The binder covers a surface made mostly of loops on its target, a zinc finger CHCC-type domain-containing protein. Prolines, tyrosines and exposed backbone line this patch, along with a lysine and a helical pair of aspartates. Nothing here has been measured in an assay: the structures and the effects on binding are all computed.

Target sequence: MSSPSAAAVTPIPANAQNRYEVTLSDLPLSCPMPGMALWNSHPKVYLPIVDDGGESTCPYCGAHYVLRD

Starting minibinder, 84 residues: SSESALEKYKRVKAETQRKLKNGEEPDLEELAEVLFEVQKEAAGDKLDKENAAEAAEENAREVLGDEELAEEVKEHFLEVLEEN

Predicted complex (target, then binder):
């Protein structure tokens, strides 16, 4: 059962490890993000989150990125 | 055989690191080509050349442990981008 997205103040942790909220200061966006220990699973790739309309998903690990303000 | 871009990357990375360990010359062009393949798959037609090249150089630095070799890989990567 999915939670409404309007409840962003108290995030639902069920998928927290593969859903990331990012800001303009995190651009250019890469997966994995700096400081993450995911280099061994797939190469670092640039994700065009702005051109994707503010959400982007890595095809290798399934991480979901959502651009906030 | 039919090999995914990610499987090819893992194979090329392992071979590159094996060559470095044995004092052999790594195939920097092949590394750049596979980095382009994985990046194209992730970004499609929305690939920003400069951001993609920086990610490729960072990957190459991690694989090679050598900044000058990583810069060579970035140069090859940019050539692949211009051809595609």

The binder's helix 2 lies across target residues P43, V45, Y46, P48, P59 and Y60. Helix 1 meets the target's H42, P43 and Y60, while helix 3 reaches its P28, P43, K44 and Y46. Each round modifies the current lead, which at first is the starting design.

## Round 1: E37Q

E37Q is predicted to do essentially nothing to binding. It removes a negative charge from helix 2, but neither glutamate nor glutamine keeps in contact with the target. The substitution is not kept.

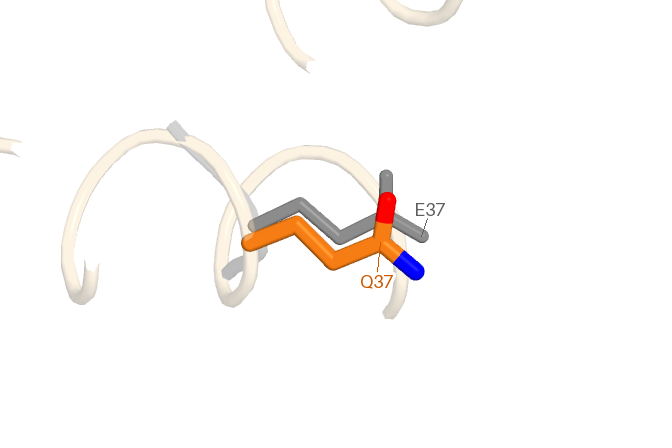
E37Q, with the old side chain gray and the new one orange; target residues, otherwise blue, are too distant to be drawn. Throughout, dashed lines are the polar contacts of just the one model drawn; a bond that most other predictions lack is treated as absent in the text.

## Round 2: Q39I and A55Q

Set against the current lead, the Q39I and A55Q variant is a weaker predicted binder. On helix 2, Q39 rests against target V45 and Y46 and hydrogen-bonds to the Y46 backbone. Isoleucine has no polar side-chain group and retains none of this. On helix 3, Q55 and E58 gain contact with target Y46, but binder A43, K46 and D48 lose interactions. Losing the glutamine is a plausible cause, though the pair cannot be separated. Both are dropped.

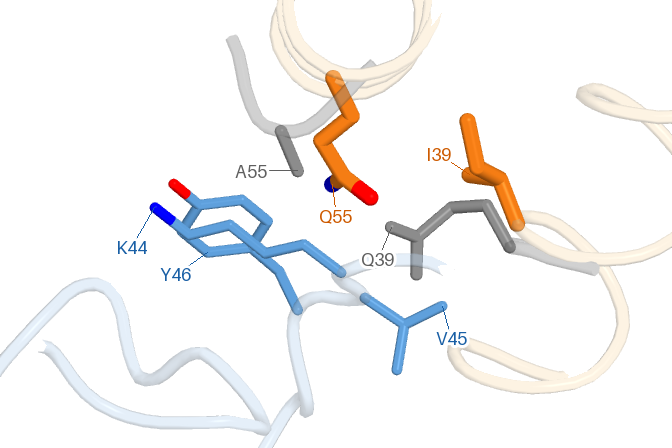
Q39I and A55Q beside target K44, V45 and Y46.

## Round 3: E37R

Following E37R, predicted affinity stays about level with the current lead. Arginine also fails to engage the target, so reversing this charge appears to matter as little as removing it. E37 stays.

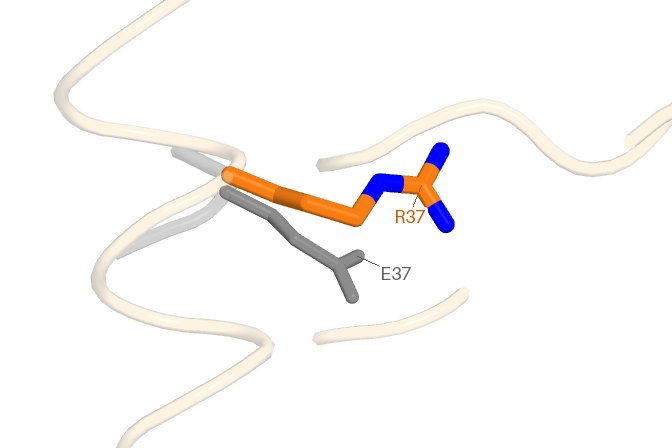
E37R, with no target residue near enough to show.

## Round 4: A42R and A52L

For A42R with A52L, the computed call is weakened binding. A42, on helix 2, sits against target V45 and P59; arginine keeps only P59. L52 on helix 3 gains a hold on target Y46, but binder V38 and E41 lose side-chain interactions with target Y60. The long arginine may be displacing its helix. Neither substitution is kept.

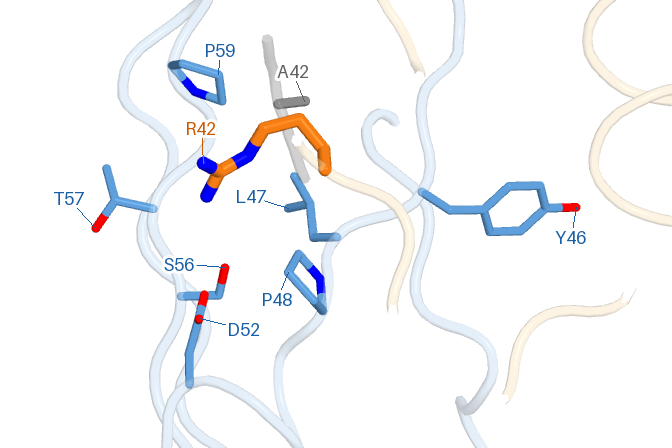
A42R among target residues including Y46, L47, P48 and P59.

## Round 5: E41W and A55I

Next come E41W and A55I, predicted to leave binding much as it is. On helix 2, tryptophan trades the glutamate's hydrogen bond to target Y60 for packing that spans P59 and Y60. Isoleucine presses against target K44, V45 and Y46, a stretch alanine only grazes. Gains and losses may cancel, and the current lead stands.

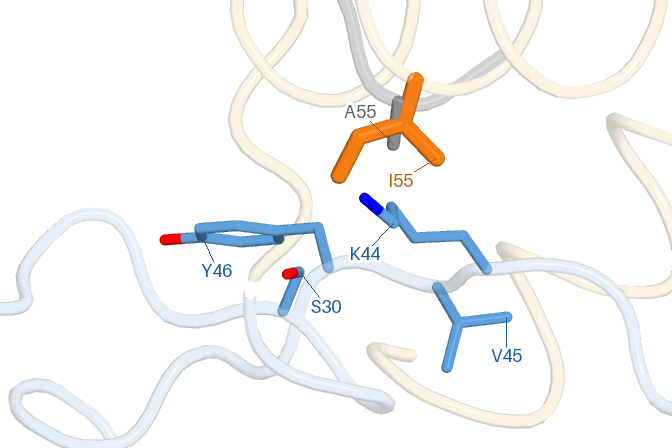
A55I with target S30, K44, V45 and Y46.

## Round 6: L6S and N59Y

The L6S and N59Y variant is modelled as a weaker binder than the current lead. L6 on helix 1 ordinarily covers target H42 and Y60, while N59 on helix 3 meets target P43 and hydrogen-bonds to the K44 backbone. The variant cannot be placed reliably, so its contacts are unknown. Shrinking the leucine or enlarging the asparagine could each be responsible, and both changes are discarded.

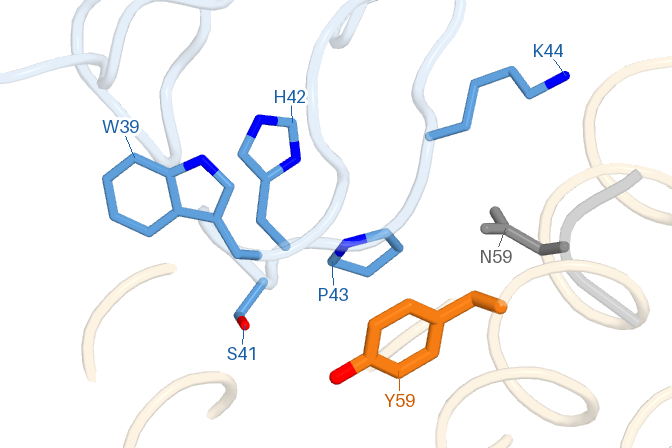
N59Y near target W39, S41, H42, P43 and K44.

## Round 7: A43H

After A43H, predicted affinity decreases. The helix 2 alanine touches target P48; histidine also reaches Y46 and L47 and hydrogen-bonds to the Y46 backbone. Meanwhile, binder Q39 loses its packing against target Y46 and gains a bond to the K44 backbone. Histidine may be crowding that glutamine, a reminder to check the neighbours whenever contacts are added. A43 stays.

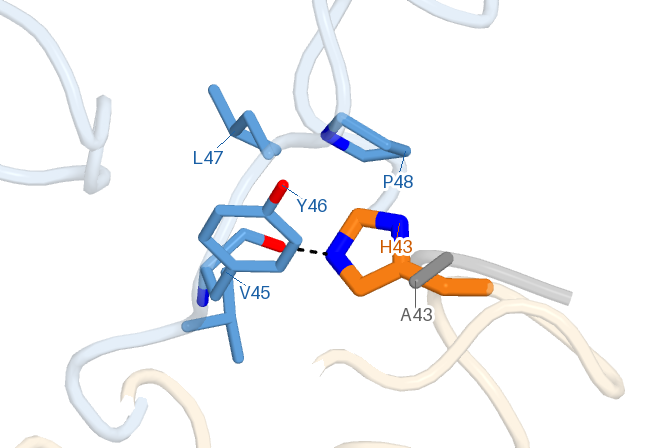
A43H alongside target V45, Y46, L47 and P48.

## Round 8: L35Y and E41D

For L35Y with E41D, both on helix 2, the prediction is roughly unchanged binding. L35 only skims target P43, and tyrosine finds no lasting partner. Aspartate, though shorter than glutamate, preserves both the packing and the hydrogen bond with target Y60. Neither is carried forward.

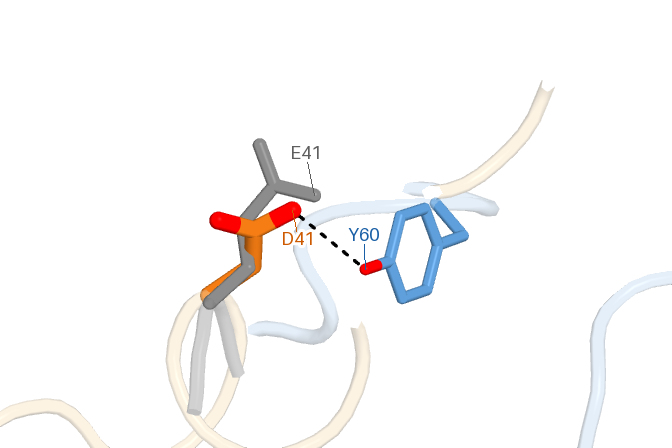
E41D next to target Y60.

## Round 9: Y9M and V38W

Y9M with V38W is expected to make little difference to binding. On helix 1, methionine meets target P43 as tyrosine does. On helix 2, tryptophan extends valine's contacts with target P43 and Y60 to H42 and V45, and adds hydrogen bonds to the P43 and K44 backbone. However, binder L6, Q39 and E41 each give up an interaction, perhaps offsetting the gain. The current lead remains.

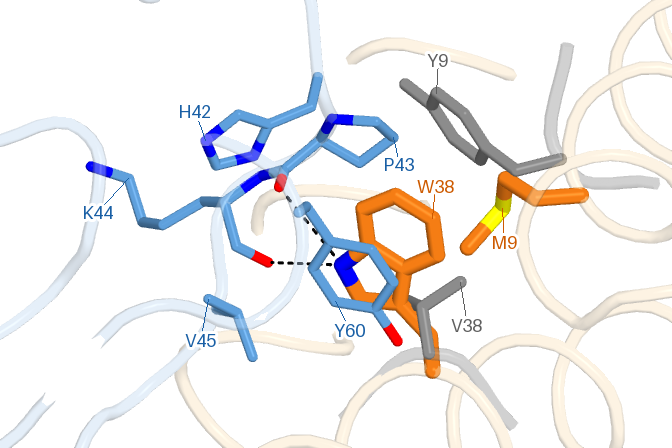
V38W and Y9M with target H42, P43, K44, V45 and Y60.

## Round 10: A42L

Compared with the current lead, A42L is a weaker predicted binder. Leucine keeps alanine's contacts with target V45 and P59 and adds L47. Yet binder E41 loses its packing against target Y60, and binder K46 loses its hydrogen bond to the target D51 backbone. This lone substitution suggests that position 42 has little spare room. It is dropped.

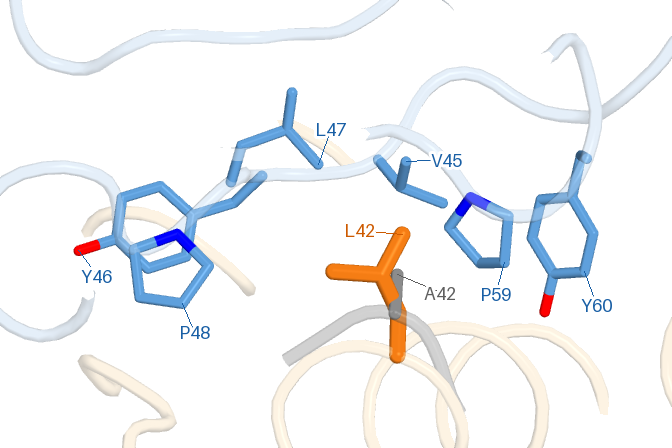
A42L amid target residues including V45, L47, P59 and Y60.

## Round 11: Y9M and K10L

With Y9M and K10L, computed affinity is maintained. Methionine again preserves the contact with target P43, and its helix 1 neighbour only brushes target S41, whether lysine or leucine. Neither is adopted.

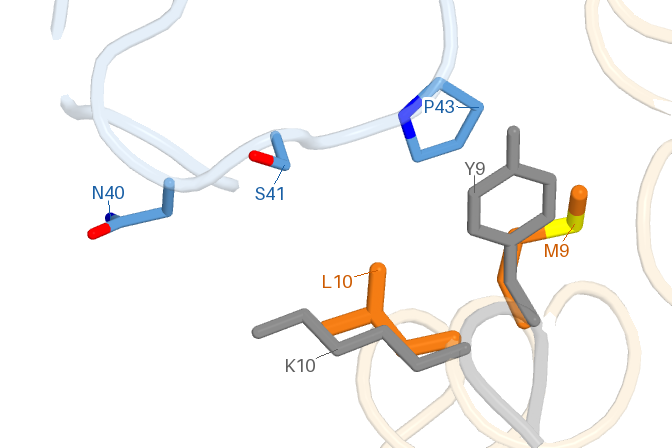
Y9M and K10L near target N40, S41 and P43.

## Round 12: E41W and A42M

For E41W with A42M, the model's call is weakened binding. No trustworthy arrangement emerges to show what becomes of the contacts with target V45, P59 and Y60. Because E41W is tolerated alongside A55I in round 5, bulk at position 42 is the likelier cause. The pair is set aside.

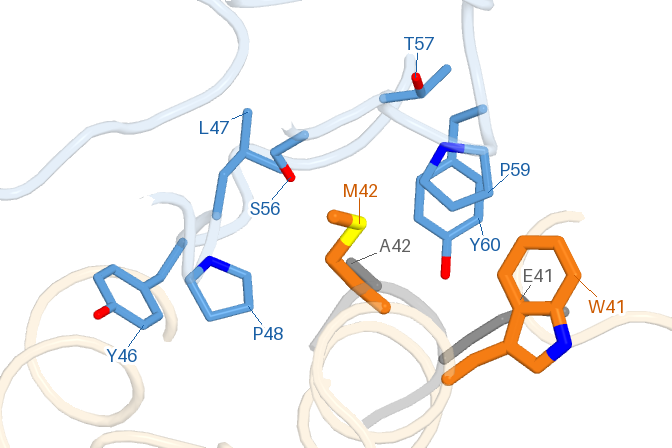
A42M and E41W with target residues including L47, P59 and Y60.

## Round 13: Y9F

Y9F is predicted to enhance binding. Both aromatic rings lie against target P43, so the contacts do not explain the gain. Possibly, removing the hydroxyl lowers the cost of shedding water while retaining a flat face for the proline, which methionine lacks. This variant becomes the current lead.

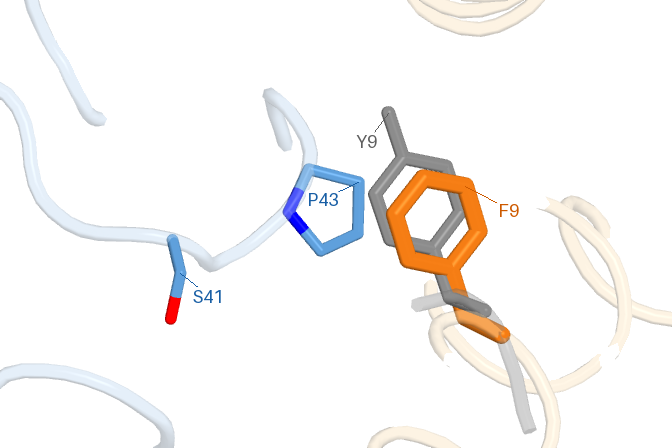
Y9F beside target S41 and P43.

## Round 14: N51W

The N51W variant is modelled as about equivalent to the current lead, which now carries F9. At this helix 3 position, asparagine and tryptophan both touch target P28 and Y46, so the larger ring finds no new partner. N51 stays.

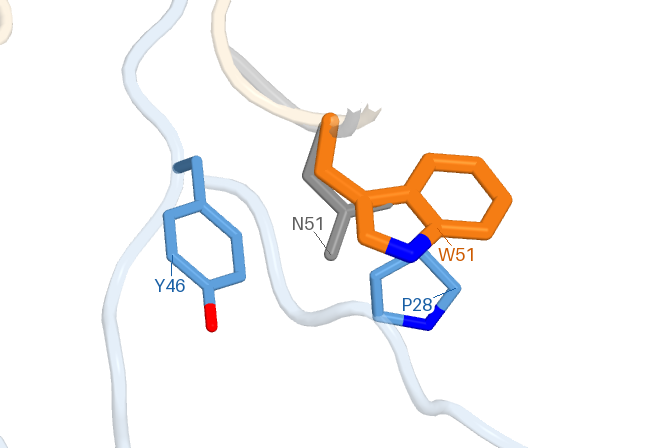
N51W with target P28 and Y46.

## Round 15: K10L and A42Y

Following K10L and A42Y, predicted affinity falls sharply. The binder's placement becomes too uncertain to read contacts from. K10L is tolerated with Y9M in round 11, so suspicion falls on fitting tyrosine into alanine's space by target V45 and P59. Both are rejected.

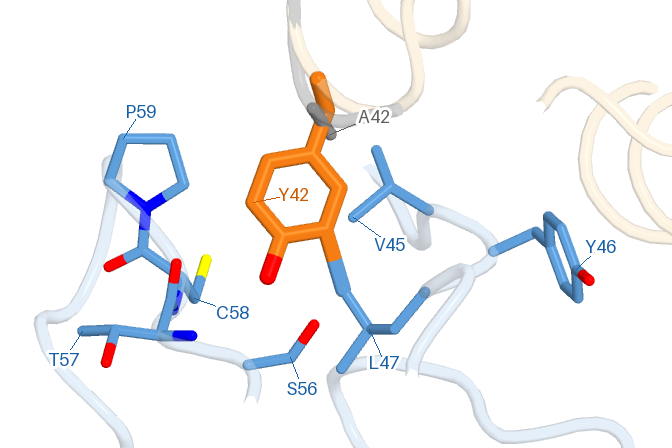
A42Y among target residues including V45, L47, C58 and P59.

## Round 16: S2P and F77M

For S2P with F77M, the computed call is greatly improved binding. Position 2, in the N-terminal loop, and position 77, on helix 4, have no sustained contact with the target before or after. Elsewhere, binder A55 settles against target Y46 and binder E58 hydrogen-bonds to it, while binder D48 leaves that tyrosine and N51 leaves target P28. These shifts do not clearly explain so large a gain. An indirect effect on the binder's fold is possible, but neither substitution can be credited alone. Both are kept.

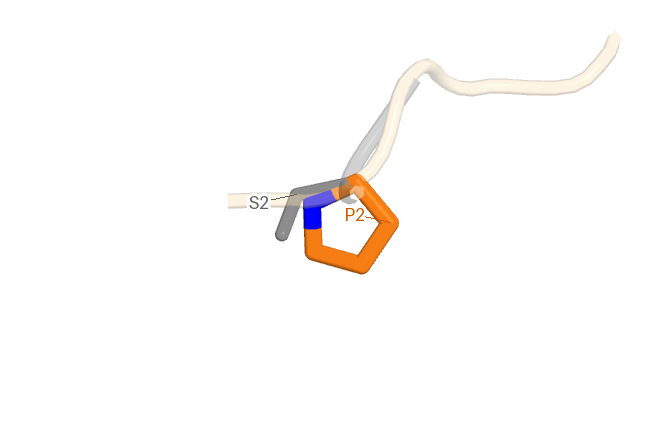
S2P, with no target residue close enough to appear.

## The resulting design

The best design carries S2P, Y9F and F77M. It has a confidently modelled interface and is predicted to bind far better than the start.

Final sequence: SPESALEKFKRVKAETQRKLKNGEEPDLEELAEVLFEVQKEAAGDKLDKENAAEAAEENAREVLGDEELAEEVKEHMLEVLEEN

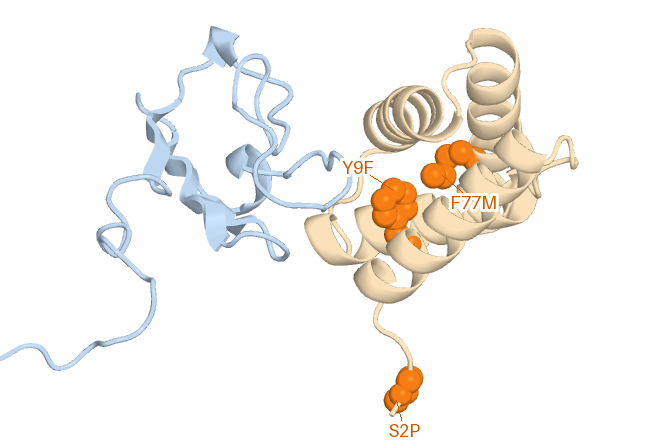
The final complex, with the target pale blue, the binder pale orange and side chains that differ from the start as orange spheres.

The predictions favor a close fit along binder helix 2: alanines at 42 and 43, glutamine at 39 to bond with the target Y46 backbone, and a nonpolar residue at 38 against target P43 and Y60. Either acidic side chain at 41 can bond with target Y60.

Around this core, they favor phenylalanine at binder position 9 against target P43, and the proline and methionine pair away from the interface. The best model also retains binder L6 against target H42 and Y60, binder N59 at the target K44 backbone, and salt bridges from binder K46 and E58 to target D52 and K44, respectively.

Above all, the predictions argue against bulk at binder position 42, and also against histidine at 43 and the paired changes that remove Q39 or L6 and N59. Designs with tryptophan at 38, 41 or 51 bring no predicted gain, even when they touch more of the target.